The nanobody covered a mostly helical surface of a nucleic acid binding protein from Calothrix sp. PCC 7507, where leucines and a phenylalanine lay among polar side chains. The sequence used may be a single domain of that protein. All structures and binding effects described here were computed, and none was measured.

Target sequence: MKYLFDSNILIYHLRGSLNQRGSDLILEGLTGEGAYSIISKIELLGFNQTPAEEQQARLFLSGLQELELTSDIAEQTIQLRKNYKIKLPDAAN

Starting nanobody: QVQLVESGGRLVQTGGSLRLSCAASGDTSSILVSGWFRQAPGKEREFVAAIRLSRGNTYYADSVAGRFTISRDNAKNTVALQMNSLKPEDTAIYYCAALSRESKSEPSYYWGQGTQVTVSS

The two are predicted to dock like this:
Amino acid sequence: MKYLFDSNILIYHLRGSLNQRGSDLILEGLTGEGAYSIISKIELLGFNQTPAEEQQARLFLSGLQELELTSDIAEQTIQLRKNYKIKLPDAAN
Amino acid sequence: QVQLVESGGRLVQTGGSLRLSCAASGDTSSILVSGWFRQAPGKEREFVAAIRLSRGNTYYADSVAGRFTISRDNAKNTVALQMNSLKPEDTAIYYCAALSRESKSEPSYYWGQGTQVTVSS
Repeated sequence: MKYLFDSNILIYHLRGSLNQRGSDLILEGLTGEGAYSIISKIELLGFNQTPAEEQQARLFLSGLQELELTSDIAEQTIQLRKNYKIKLPDAAN
Repeated sequence: QVQLVESGGRLVQTGGSLRLSCAASGDTSSILVSGWFRQAPGKEREFVAAIRLSRGNTYYADSVAGRFTISRDNAKNTVALQMNSLKPEDTAIYYCAALSRESKSEPSYYWGQGTQVTVSS
């Protein structure tokens, strides 16, 4: 796993709002080892979207690896966040 | 550009099986993900299944898991949906979809015109 995308970058992709660097990272993730957490999926699909936007989101996420919330994955996510400054949702204490 | 054409939709009885195919043409080497969505009358289009073409990973909606199988078909330009143990609630127009890296700046999304599946009780 090389990239862990948070919900913000995924949302910006689906709205066509990424700059060139953001778009390059998304394409690298889709062709290589891009991932997202189930928390980011919940935020992305729980966001107020049209049916067409949801369909695109679900197809897009199928091109990335979904990380389940296990003890091992949670620890890996913590280390990746420390190294790459990837944001968590504000809903946690 | 990518063009997608679905085939195989027809009337089947409850408990029956059906295989749908999605033929892709155009810039097919740029396709990263292929999938199936469906839309029943009066409902929103919903995700059914997807396959990541480079790695073969598959993903299924809970309502079809264990009954449907998405796979690459013989030509690699064709993606199939094997539907077993069909129920009346599987009645829908089934759409093939693809996510492609055709543009260097953003991925592109493509949809077929759909194929009707009707499951009689």

Residues are numbered sequentially along each chain, without an antibody numbering scheme. Initially, the binder's CDR1 and CDR3 lay against target Leu27, Leu30, Leu59 and Phe60, CDR2 hydrogen-bonded to the target backbone, and the framework reached target Pro51, Gln55 and Arg58. At each step, a script made swaps in the running best, which served as the comparison.

Step 1, S105H+P107L in CDR3, was predicted to strengthen binding. Binder Ser105 had only grazed the target, whereas the longer histidine rested against target Gln20 and hydrogen-bonded to Asp24. Binder Leu107 kept the proline's contacts with target His13, Leu27 and Leu30, and binder Arg101 newly met target Leu27. The added hydrogen bond and a leucine suited to nonpolar neighbors may both have helped. Both swaps were carried forward.

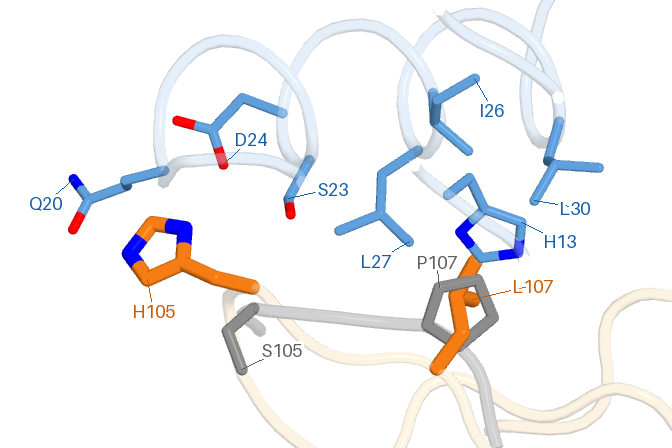
S105H+P107L near target His13, Gln20, Asp24, Leu27 and Leu30, with old side chains in gray, new ones in orange and target residues in blue. Each close-up shows one of several predicted models, with close polar atoms joined by dashes; the text follows the consensus of the predictions, so the two can differ.

In step 2, V33R+E106Y was strongly disfavored by the calculation and was discarded. Binder Val33 in CDR1 had packed against target Leu59 and Ser62, while Glu106 in CDR3 had hardly reached target Leu27. The variant could not be placed reliably on the target. A long, charged arginine may have fitted poorly in the valine's partly nonpolar site, but the swaps were not separated.

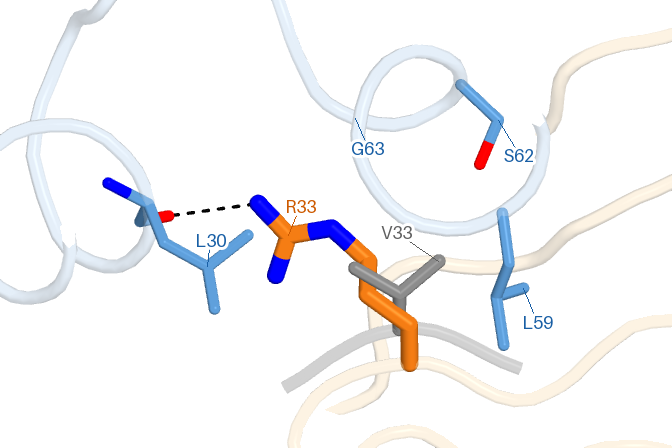
V33R with target Leu30, Leu59, Ser62 and Gly63.

With L32F in CDR1, step 3, the modelled interface improved. The binder's leucine had contacted target Leu30, and the phenylalanine reached Leu27 as well. Binder Val33 gained contact with target Gly63, and binder Arg52 with target Leu64, although Arg52 lost its hydrogen bonds to the backbone of target Gly29 and Leu30. The larger ring probably covered the hydrophobic patch more fully. This design became the running best.

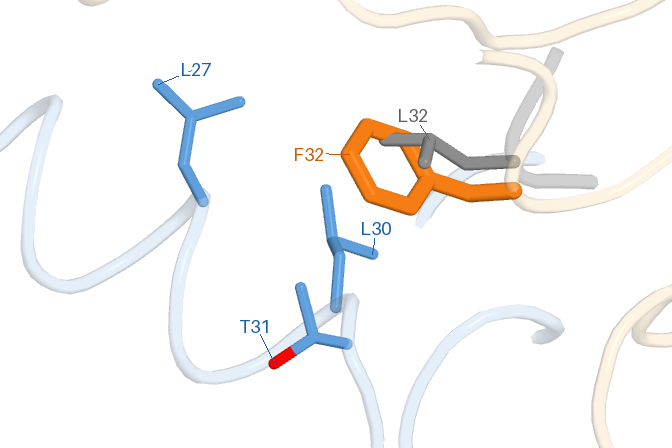
L32F beside target Leu27, Leu30 and Thr31.

Step 4 introduced K104P+H105S in CDR3, and predicted affinity fell. Lysine and proline were both marginal to the interface at binder position 104. Binder Ser105 hydrogen-bonded to target Gln20 but lacked the histidine's bond to Asp24, and binder Tyr109 lost its bond to target His13. New hydrogen bonds from binder Arg52 to the target Gly29 backbone and from binder Asn57 to target Gln65 apparently did not compensate. Neither swap was kept.

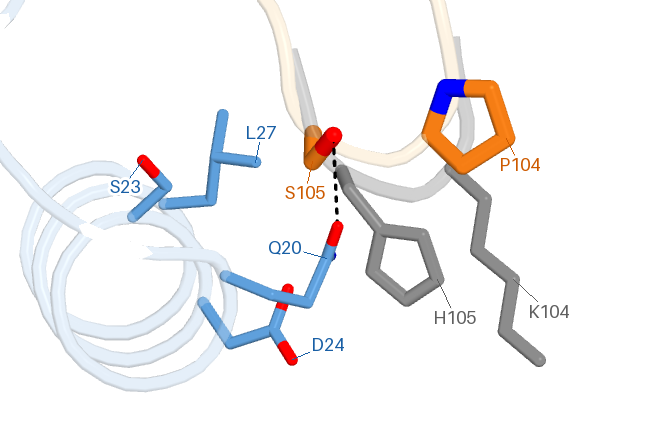
K104P+H105S near target Gln20, Ser23, Asp24 and Leu27.

G35A+Y109R, in step 5, was predicted to destabilize the complex severely and was dropped. Binder Gly35 in CDR1 had only skimmed target Leu59, but Tyr109 in CDR3 had hydrogen-bonded to target His13 and lain against Gln56, Leu59 and Phe60. No dependable binding geometry emerged. Losing an aromatic ring from this largely nonpolar site was a plausible cause, though the added methyl group at position 35 could also have interfered.

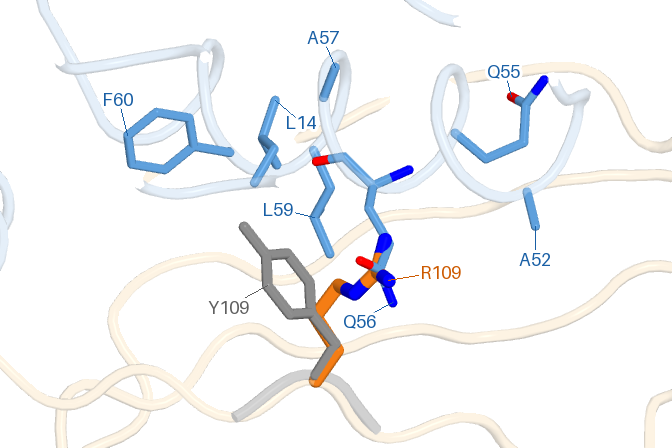
Y109R overlaid on the earlier design's pose, near target Leu14, Gln56, Leu59 and Phe60.

The calculation favored R55D+E106W in step 6. In CDR2, binder Arg55 had hydrogen-bonded to the target Gly32 backbone and formed a salt bridge with target Glu33, whereas the aspartate made no lasting contact. In CDR3, Trp106 replaced a peripheral glutamate and spread across target Leu18, Asn19, Gln20 and Ser23. The backbone of binder His105 gained a hydrogen bond to target Ser23. Binder Arg52 shifted its backbone hydrogen bonding from target Gly63 to Ser62 and Leu64, while its packing against Leu64 and that of binder Val33 against Gly63 were lost. The broad indole ring was the likelier source of the gain, although it was not tested alone. Both swaps entered the running best.

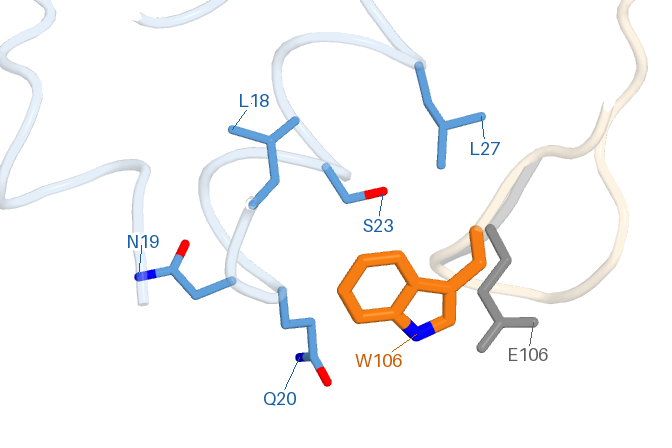
E106W with target Leu18, Asn19, Gln20, Ser23 and Leu27.

Step 7, A98V+K104P in CDR3, left predicted affinity essentially unchanged and was not adopted. Before and after the swaps, binder position 98 only brushed target Leu59, and position 104 only brushed target Asp24 and Leu27. Neither side chain seemed close enough to matter.

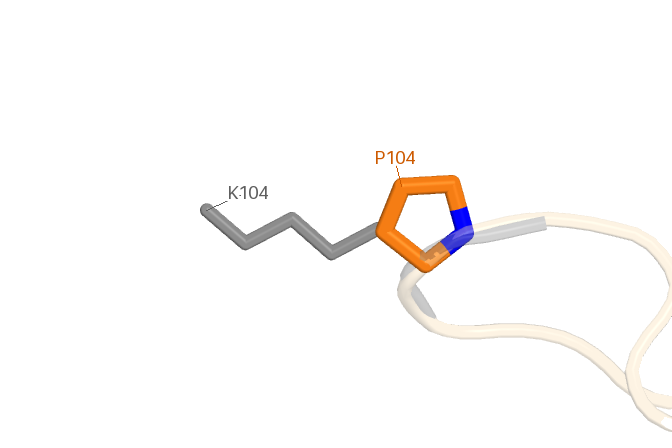
K104P, with no target residue close enough to be drawn.

For S34Y+A98V in step 8, the modelled interface neither improved nor deteriorated appreciably. Despite its size, binder Tyr34 in CDR1 touched target Leu59 as faintly as the serine had, and Val98 was again marginal. The added bulk apparently found no target surface to cover, and the running best stood.

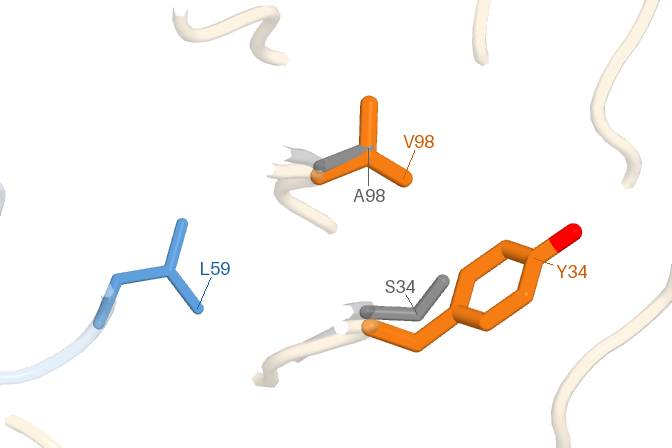
S34Y+A98V near target Leu59.

In step 9, H105Y+Y109R in CDR3 was predicted to weaken binding greatly and was set aside. The swaps removed the binder histidine that had bonded to target Asp24 and the tyrosine that had engaged target His13, Gln56, Leu59 and Phe60. The variant's placement was uncertain. Y109R had now accompanied large losses with different partner swaps, which strengthened the suspicion against it without clearing H105Y.

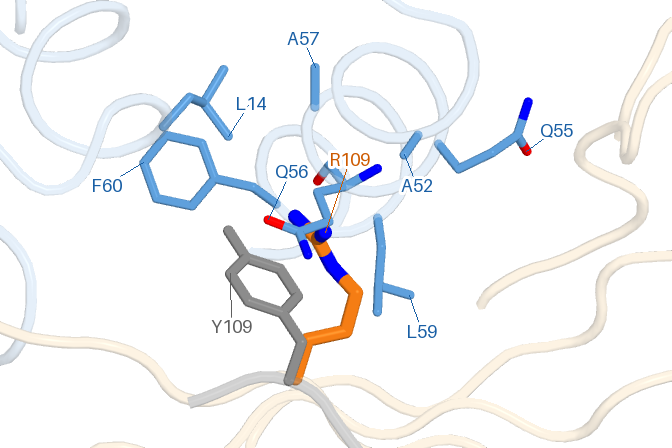
Y109R superimposed on the earlier design's pose, with target Leu14, Gln56, Leu59 and Phe60.

Predicted affinity fell sharply with L99E+L107F in CDR3, step 10. Binder Leu99 had packed against target Leu30 and Phe60, and Leu107 against target His13 and Leu27. The calculation found no convincing arrangement for the variant. Burying a carboxylate among hydrophobic residues would be costly, and phenylalanine may have been too bulky at position 107, so either swap could have been responsible. Both leucines were retained.

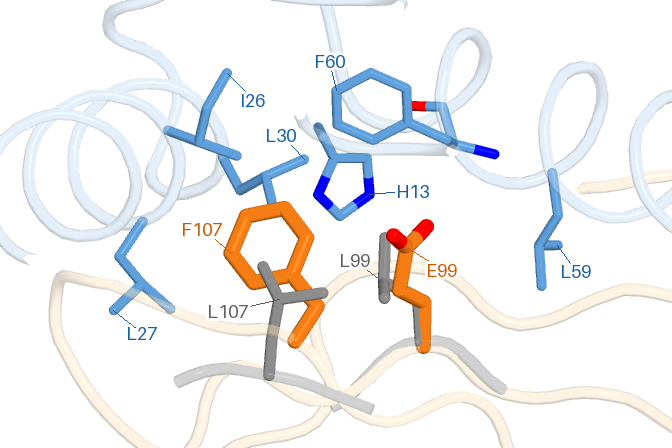
L99E+L107F laid onto the earlier design's pose, near target His13, Leu27, Leu30 and Phe60.

Step 11 combined F32D in CDR1 with A50P in CDR2, and the modelled interface deteriorated markedly. Binder Asp32 had no stable contact in place of the phenylalanine's packing against target Leu27 and Leu30. The nanobody also adopted a different pose, with position 50 moving from the fringe of target Leu59 and Ser62 to lie against Leu27 and Thr31. The charge probably suited the leucine patch poorly, and proline may have distorted the binder's backbone. The pair was rejected.

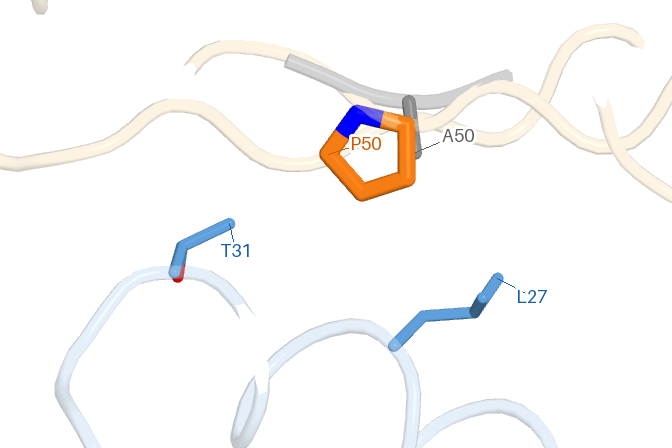
A50P with target Leu27 and Thr31, the old binder laid onto the new pose.

S54E+L107Y, in step 12, was heavily disfavored by the calculation and was not kept. Binder Ser54 in CDR2 had sat at the edge of target Leu30, Thr31 and Gly32, while Leu107 had contacted target His13 and Leu27. No trustworthy model of the complex resulted. As in step 10, an aromatic ring at position 107 coincided with a large loss, suggesting limited room, although each variant also carried a new glutamate.

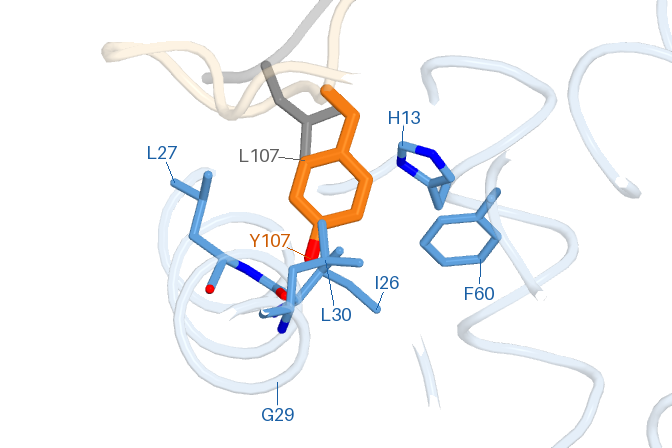
L107Y overlaid on the earlier design's pose, among target His13, Ile26, Leu27, Leu30 and Phe60.

Step 13 tested K104P alone, and predicted binding stayed about the same. Like the lysine, the proline scarcely met target Asp24 and Leu27, although binder Leu107 picked up contact with target Leu30. The swap was not retained. Its neutrality suggested that H105S had caused the decline in step 4, though that step used an earlier design.

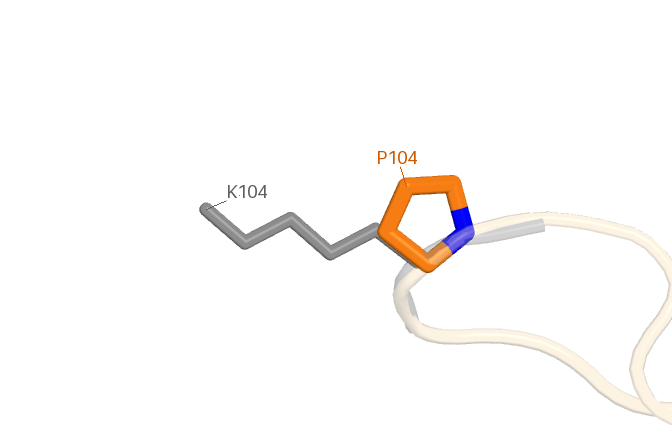
The K104P swap, shown without target residues because none lies close enough.

In step 14, R52T+Y109L was predicted to destabilize the complex substantially. Binder Arg52 in CDR2 had hydrogen-bonded to the backbone of target Ser62 and Leu64, which a short threonine would be unlikely to reach. Leucine at binder position 109 stayed hydrophobic but could not reproduce the tyrosine's hydrogen bond to target His13. The variant had no well-defined position on the target, and either loss might have sufficed. Both original residues stayed.

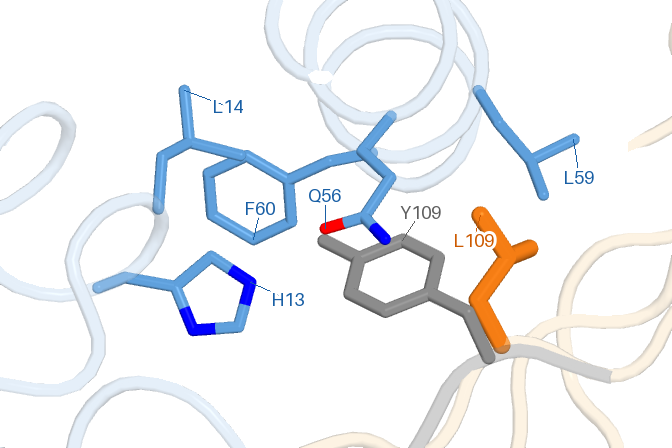
Y109L placed on the earlier design's pose, with target His13, Leu14, Gln56, Leu59 and Phe60.

Step 15, E102K in CDR3, made no appreciable difference to predicted affinity. Neither glutamate nor lysine held a persistent contact with the target, which probably explained why reversing the charge mattered so little. The running best was unchanged.

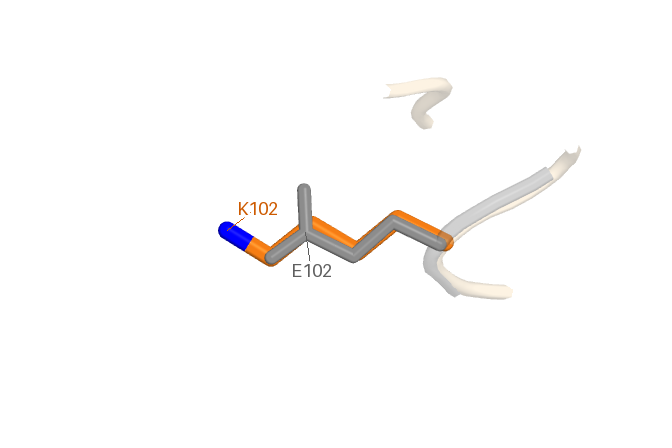
E102K, with no target residue near enough to appear.

With L99Y+L107D in CDR3, step 16, the modelled interface deteriorated severely. Binder Tyr99 kept the leucine's contacts with target Leu30 and Phe60 and added Leu59. Binder Asp107 hydrogen-bonded to target His13 but gave up packing against His13 and Leu27. Binder His105 lost its bonds to target Ser23 and Asp24, and binder Arg52 its bond to target Ser62, while binder Tyr59 gained one to the target Leu64 backbone. A charge beside the leucine patch was a likely liability, though the larger tyrosine could also have displaced the loop. The variant was discarded.

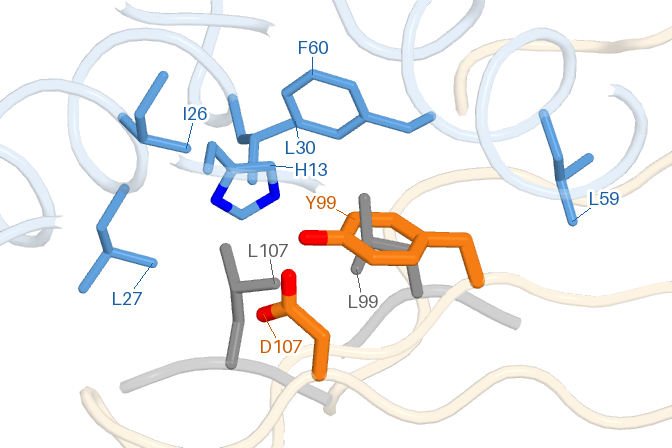
L99Y+L107D near target His13, Leu27, Leu30, Leu59 and Phe60.

A98V alone, in step 17, was neither favored nor disfavored by the calculation and was not adopted. The binder's valine, like the alanine, only grazed target Leu59, consistent with steps 7 and 8.

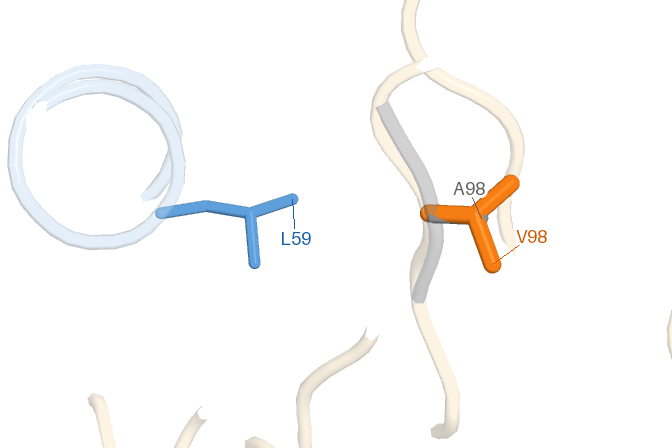
A98V beside target Leu59.

The best design overall was that of step 6, carrying L32F+R55D+S105H+E106W+P107L, and it was predicted to bind far more strongly than the starting nanobody, with a confidently modelled interface.

Final nanobody: QVQLVESGGRLVQTGGSLRLSCAASGDTSSIFVSGWFRQAPGKEREFVAAIRLSDGNTYYADSVAGRFTISRDNAKNTVALQMNSLKPEDTAIYYCAALSRESKHWLSYYWGQGTQVTVSS

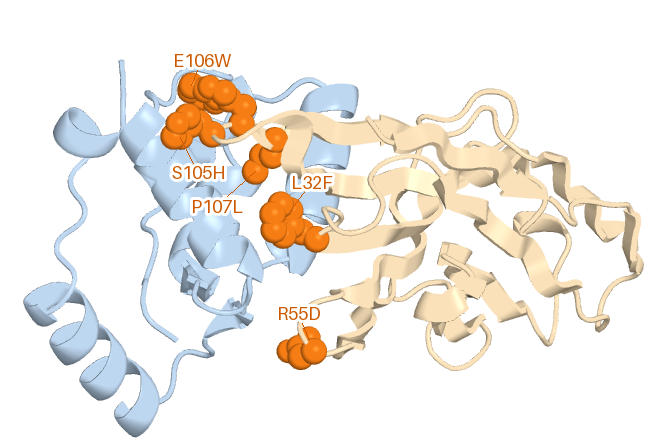
The whole final complex, with the target in pale blue, the binder in pale orange and side chains that differ from the start as orange spheres.

The predictions favored hydrophobic cover for target Leu27, Leu30, Leu59 and Phe60, supplied by phenylalanine at binder position 32, valine at 33 and leucines at 99 and 107. Only the gain from Phe32 was isolated by a single swap. Around this core, they favored binder Tyr109, pairing a ring with a hydrogen bond to target His13; binder His105, reaching target Asp24; and the broad Trp106, lying across target Leu18 to Ser23. Binder Arg52 provided a long hydrogen-bond donor for the target backbone at Ser62 and Leu64, while framework Phe37, Arg45, Phe47 and Trp111 covered target Gln55, Arg58 and Leu59.

The calculation disfavored variants with a charge at binder position 32, 33, 99, 107 or 109, an aromatic ring at 107, or a replacement for Arg52 or His105, although all of this evidence came from paired swaps. The changes tried at peripheral binder positions 34, 98, 102 and 104 offered no predicted gain on their own or with one another.